Client: The target is a Serratia type II toxin-antitoxin system toxin of the RelE/ParE family: MGFIANDNPLAARKMKLLIMEAVIPAARHPRLFRRGRVDGTHEIPLHPNYLLVYQVLETHIRVLRVLHACRQYP

The starting nanobody, numbered sequentially along the chain: QVQLQESGGGSVQPGGSLTLSCAASGYPFSKISMGWFRQAPGKENEGVAAIFALSGLPTYADSVKGRFTISRDNAKDTVYLRMNSLKPEDTAIYYCASLITDYERGIGYDYWGQGTQVTVSS

A model of the two together, with the target as the first chain:
Amino acid sequence: MGFIANDNPLAARKMKLLIMEAVIPAARHPRLFRRGRVDGTHEIPLHPNYLLVYQVLETHIRVLRVLHACRQYP
Amino acid sequence: QVQLQESGGGSVQPGGSLTLSCAASGYPFSKISMGWFRQAPGKENEGVAAIFALSGLPTYADSVKGRFTISRDNAKDTVYLRMNSLKPEDTAIYYCASLITDYERGIGYDYWGQGTQVTVSS
């Protein structure tokens, strides 16, 4: 897990809420969200600057990382 | 208890447009993340679009990206799906759903509407 925003406690709390808002629906509907660049992954926008990337497994999802959306990901 | 009511379905020619609405009640709408799903005859249910309560950001299935737009109006407790450039493949029953009922509490019960039919044929 890569949380690379600032270390402000309030901003960290908001990022946790954004992650949970995405993870709960992804666990229930693994294929609702667009496919990632890597086969078997999907991505969810958390913030204009950040994406959540997760992998769909047989019985669960696995959160792989949070990426900065403006770098090399569309 | 979240109650969801879809409307706006109907028949349209290929290339046409429709806008679906989903009115929500029973919980503060501003905390609810919403999605649209569809099921075509003989096919599995598939996700179409979602819009998150906290981030406000939309996301789309690849098959509808660029043609469909999801939006929400928190003053009217309603989520919309504007569908442009409709194709016969878009024919399905469309359902709205709550993806997460309260992002602050992490409540993720799935509530579903009864569905609205969209038919695209010449």

Consultant: Every structure and binding outcome here is a computer prediction, not a measurement.

Client: The first round is S33Y+G106R. The nanobody's S33, in CDR1, hydrogen-bonds to target E21, while G106, in CDR3, grazes target I24. What happens to binding?

Consultant: Decline, as predicted. No reliable pose emerges, so crowding by the larger side chains is only a guess. The starting design stays the parent.

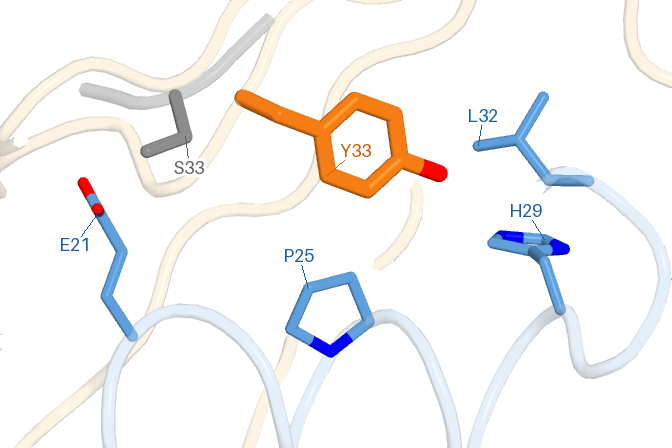
S33Y near target E21 and P25, with the old side chain gray, the new one orange and target residues blue. Each close-up shows one of several predicted models, with close polar atoms joined by dashes; some don't hold up in repeat predictions, and the text doesn't count them.

Client: F52, in CDR2, nestles against target E21, A22, F33 and I44, and D110, in CDR3, hydrogen-bonds to target H29. If we make F52R+D110M, do we lose affinity?

Consultant: Yes, predicted affinity falls sharply, with no dependable pose. Arginine probably suits that largely greasy patch poorly, and methionine lacks aspartate's hydrogen-bonding oxygens.

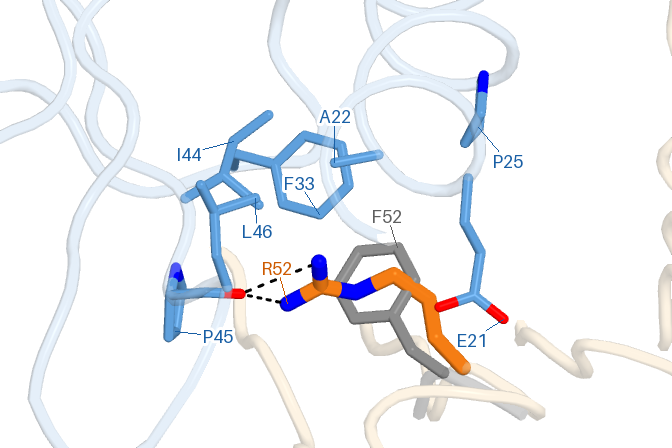
F52R among target E21, A22, F33 and I44.

Client: L99, in CDR3, rests on target P25 and L32, and D110 has its bond to H29. Is L99F+D110E an upgrade or a downgrade?

Consultant: A predicted upgrade, and the new parent. F99 keeps only P25, while E110 retains the H29 bond and forms a salt bridge with target R28. Glutamate's extra reach may help, though neighbours shift too: the nanobody's Y103 moves from target E21 to L17 and M20.

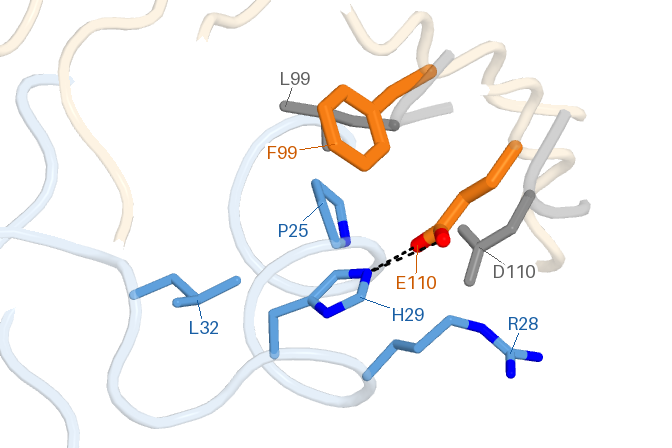
L99F+D110E beside target P25, R28, H29 and L32.

Client: In CDR3, T101 skims target M20, E21 and I24, and Y103 leans on L17 and M20. Does T101F+Y103R hold the target more firmly than the parent does?

Consultant: No, less firmly in the model. F101 gains contact with M20 and I24, but R103 keeps only L17. An aromatic ring may suit that nonpolar helix surface better than a charge.

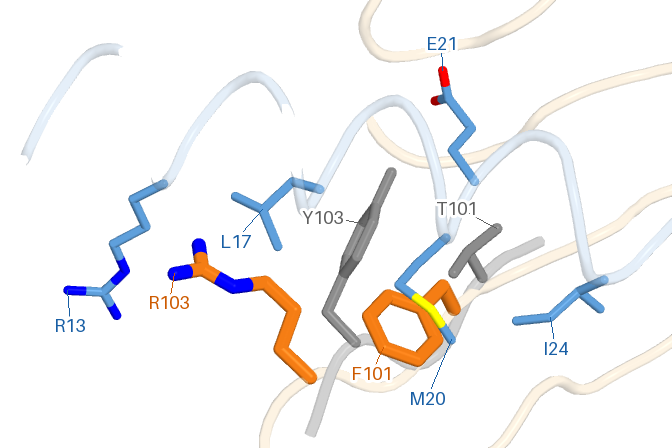
T101F+Y103R along target L17, M20 and I24.

Client: F99 touches target P25, and G106 brushes M20 and I24. How does F99L+G106I affect recognition?

Consultant: Predicted recognition looks essentially the same, so the parent stands. L99 keeps P25 and makes a backbone hydrogen bond to target R28, while I106 meets M20. Phenylalanine seems dispensable at 99, unless the isoleucine compensates.

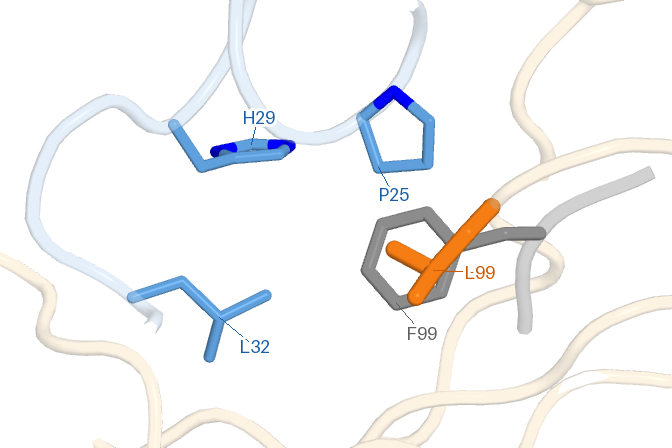
F99L near target P25, H29 and L32.

Client: L57, in CDR2, lies across target P45, L46, H47 and P48, and G106 is only just in contact. I'm worried L57T+G106L might wreck binding. Should I be?

Consultant: Binding is predicted to worsen, yes. L106 reaches target M20, but T57 lets go of L46 and P48. The shorter, more polar threonine probably covers that strand less well.

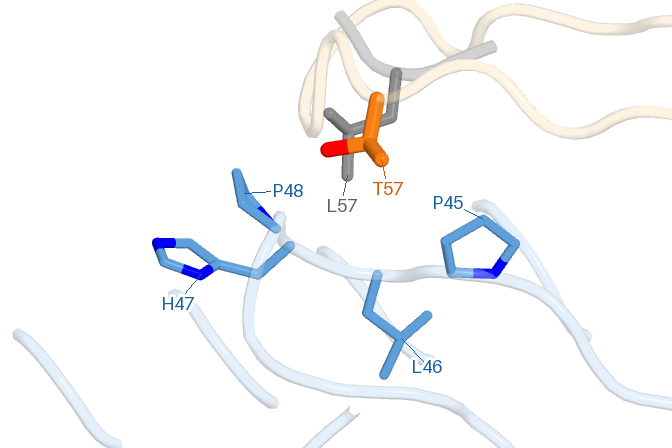
L57T against target P45, L46, H47 and P48.

Client: F99L+Y103R changes the residue on target P25 and the one on L17 and M20. Your verdict?

Consultant: Decline, the model says. L99 keeps P25, while R103 loses M20 and sits near target R13. Repulsion between the arginines is plausible, and both rounds containing Y103R fare worse.

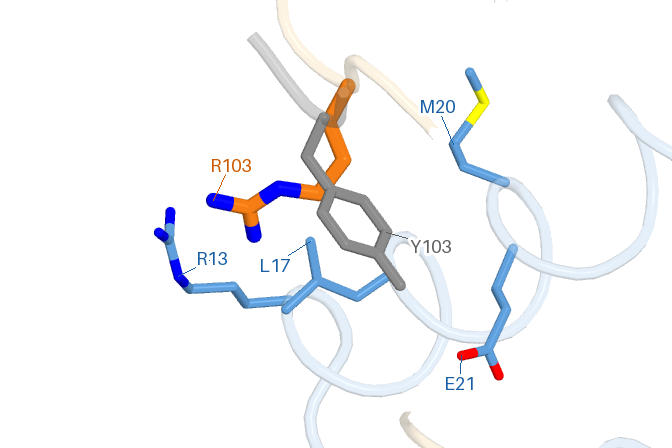
Y103R near target R13, L17 and M20.

Client: A50, in CDR2, hardly reaches target F33, and I100, in CDR3, now has no stable contact. Do we lose affinity with A50T+I100V?

Consultant: No, we're predicted to gain it, and this becomes the parent. T50 meets target L32, while V100 still has no lasting partner. Threonine may fill a small gap, but the two mutations can't be separated.

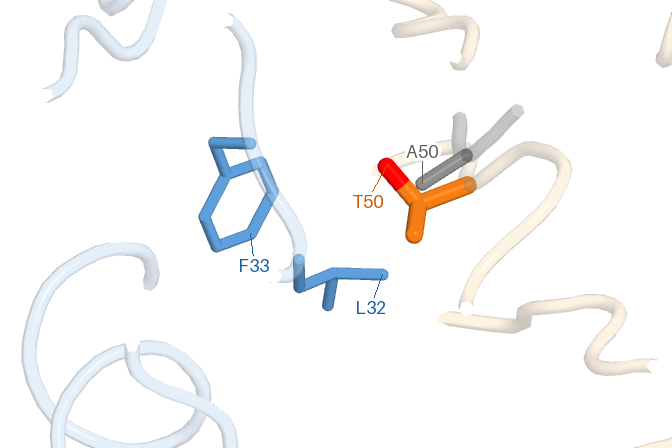
A50T beside target L32 and F33.

Client: T50 touches target L32. L54, in CDR2, contacts L17 and L18, and its backbone bonds to E21. Is T50W+L54I an upgrade or a downgrade?

Consultant: A predicted downgrade. W50 adds target F33, and I54 keeps its bond but trades L17 for contact with E21. The nanobody's L57 and E110 lose contact with target P48 and R28 respectively, so the bulky tryptophan may be shifting the fit.

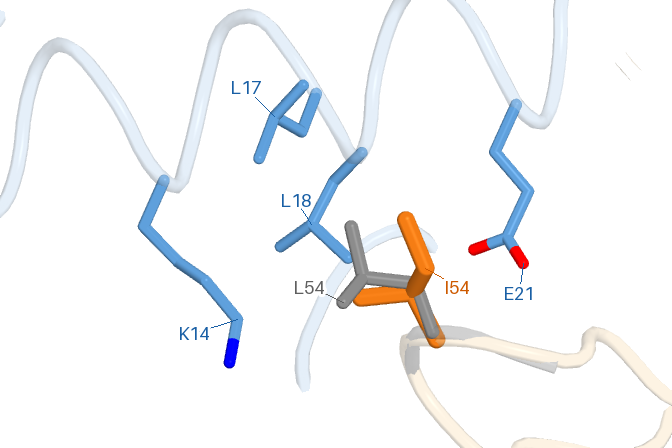
L54I near target L17, L18 and E21.

Client: F52 sits in its patch around target A22, F33 and I44, and E110 engages R28 and H29. Does F52V+E110D bind more firmly than the parent?

Consultant: No, far less firmly by prediction, and without a trustworthy pose. Both side chains shrink, probably leaving the patch underfilled and the acid with less reach.

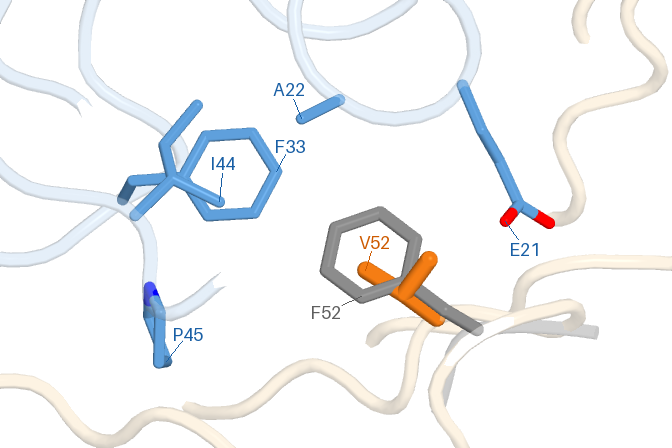
F52V facing target E21, A22, F33 and I44.

Client: A53, in CDR2, bonds to target E21 through its backbone, and G108, in CDR3, skirts I24 and R28. What does A53P+G108Y do to recognition?

Consultant: Predicted recognition suffers badly, and the model finds no convincing arrangement. Proline has no backbone NH to offer E21, and tyrosine may not fit where glycine does. Either could be responsible.

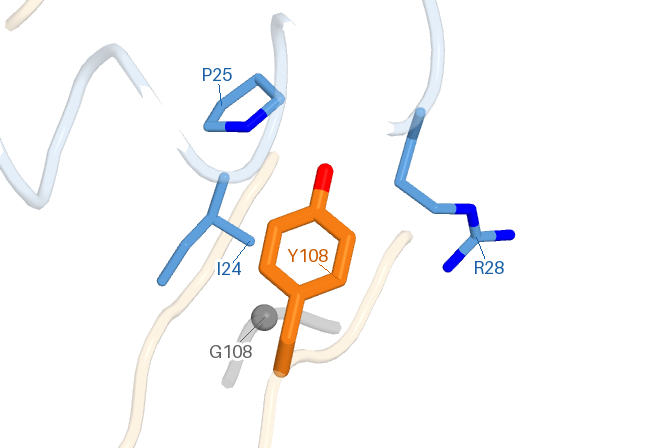
G108Y near target I24, P25 and R28.

Client: S33 hydrogen-bonds to target E21, and G106 grazes M20 and I24. Should I worry about S33T+G106P?

Consultant: No, it should enhance predicted binding, and it becomes the parent. T33 only brushes E21 and P106 only brushes I24, although the nanobody's F99 gains target I24. Proline might steady the loop, but the contacts don't really explain the gain.

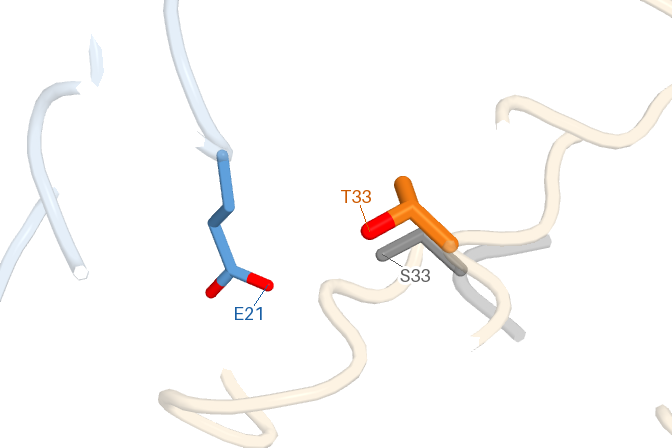
S33T beside target E21.

Client: S55, in CDR2, has a backbone bond to target E21, and E110 contacts R28 and H29. Describe the consequence of S55I+E110D.

Consultant: Decline, and a steep one in the prediction. I55 keeps its bond and adds target L18 and L46. D110 forms a salt bridge with R28 but loses H29, as does the nanobody's framework residue F37. Both returns to aspartate fare badly, suggesting glutamate's length matters, though neither comes alone.

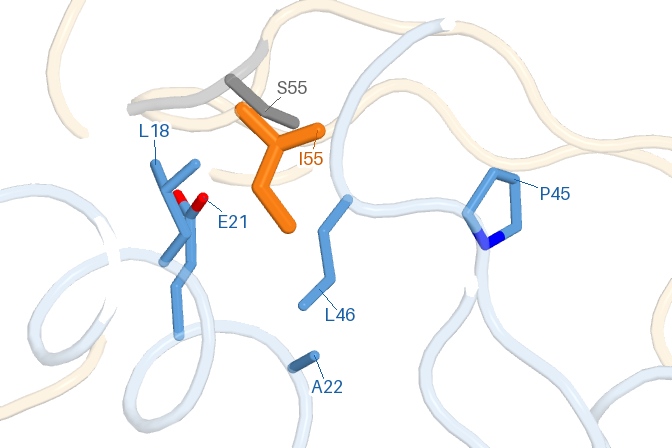
S55I near target L18, E21 and L46.

Client: T101 and P106 each make only glancing contact with target I24. If we make T101I+P106G, do we lose affinity?

Consultant: No, predicted affinity is about the same, and the parent stays. I101 settles against target E21 and I24, while F99 loses I24. These changes may cancel, and proline doesn't look essential at 106.

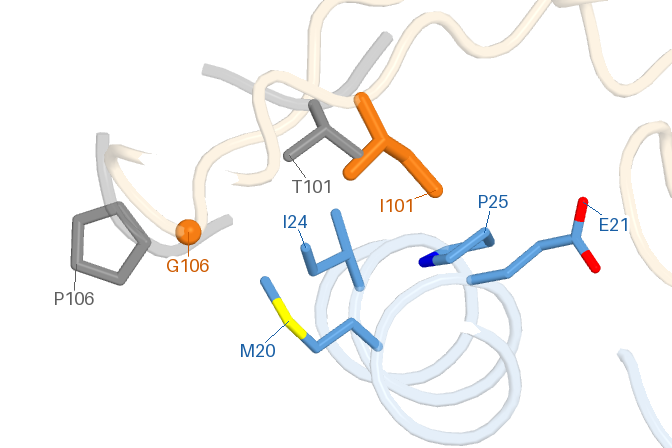
T101I+P106G alongside target M20, E21 and I24.

Client: F52L+P106M replaces the ring on target E21, A22, F33 and I44, and the proline near I24. Upgrade or downgrade?

Consultant: A large predicted downgrade. M106 reaches target M20, but L52 scarcely contacts the patch, and the backbone bonds from S55 to target E21 and G108 to target R28 disappear. Being hydrophobic is apparently not enough at 52.

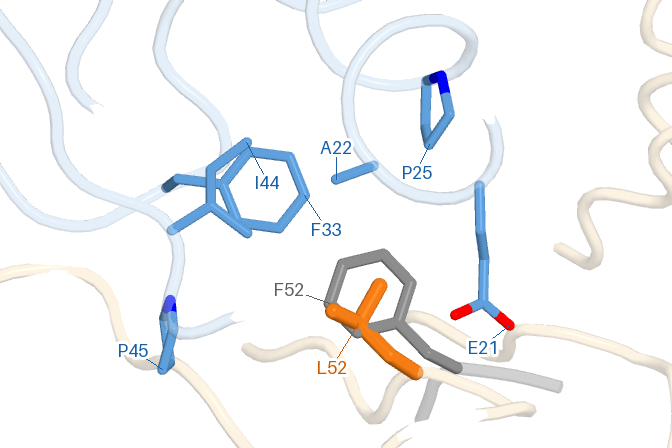
F52L among target E21, A22, F33 and I44.

Client: F52 occupies that same patch, and P58, in CDR2, lightly touches target P45. Does F52A+P58I leave the target more firmly bound?

Consultant: No, it's modelled as far less firmly bound, with no credible pose. Alanine probably leaves a cavity where the ring sits, and I58's effect can't be told apart.

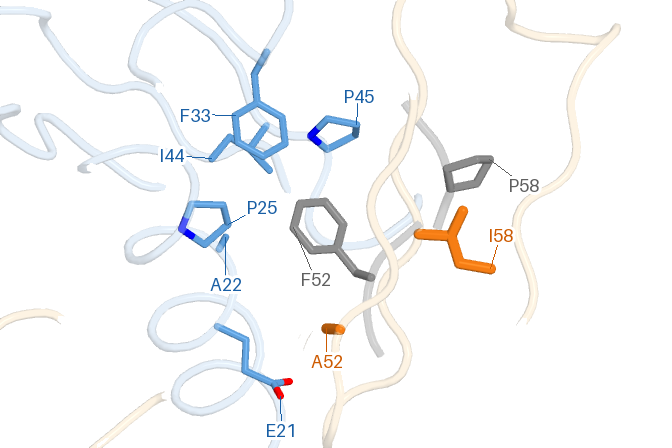
F52A facing target E21, A22, F33 and I44.

Client: T33 brushes target E21, and G108's backbone bonds to target R28. How does T33F+G108K affect recognition?

Consultant: It suffers greatly in the prediction. The new phenylalanine contacts target E21, P25 and F33, but the nanobody's F52 loses target F33, as though pushed aside. S55 loses its E21 bond, and K108 has no stable contact.

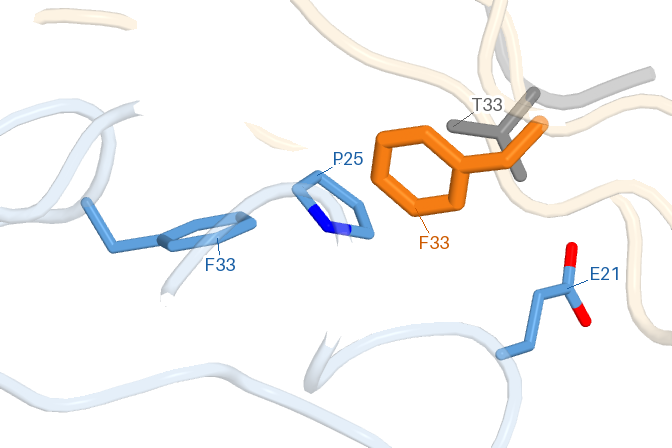
T33F among target E21, P25 and F33.

Client: Which design comes out best overall?

Consultant: The one carrying S33T+A50T+L99F+I100V+G106P+D110E, predicted to bind far better than the start: QVQLQESGGGSVQPGGSLTLSCAASGYPFSKITMGWFRQAPGKENEGVATIFALSGLPTYADSVKGRFTISRDNAKDTVYLRMNSLKPEDTAIYYCASFVTDYERPIGYEYWGQGTQVTVSS

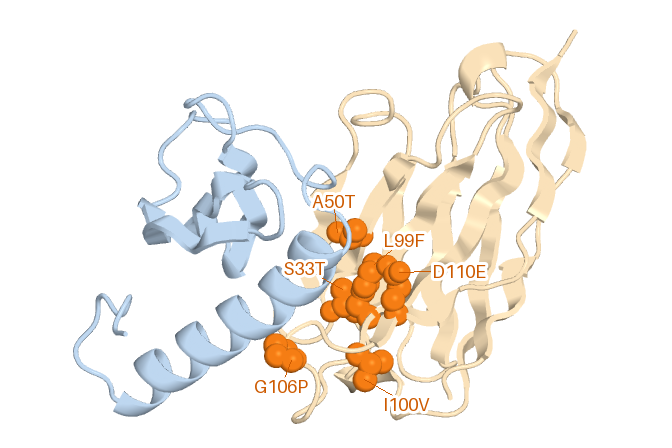
The whole final complex, with the target pale blue, the nanobody pale orange and side chains that differ from the start as orange spheres.

Client: So what does this target want from a binder?

Consultant: The predictions favor phenylalanine at binder position 52, against target E21, A22, F33 and I44. Every variant replacing it fares far worse, though each carries a second mutation. They also favor an intact backbone at 53 to 55 bonding to target E21, with leucine at 54 on target L17 and L18 and leucine at 57 along P45 to H47.

Around target R28 and H29, they favor glutamate at 110 and glycine at 108, whose backbone bonds to R28. A hydrophobic residue at 99 covers target P25, framework F37 meets target H29 and L32, and threonine suits 33 and 50. Position 106 looks more forgiving.

They disfavor aromatic bulk at 33 and 50, large side chains at 108, proline at 53 and arginine at 103, all judged from paired mutations. Extra contacts alone are no guide, since several variants add them while disturbing the existing fit and are predicted to bind worse.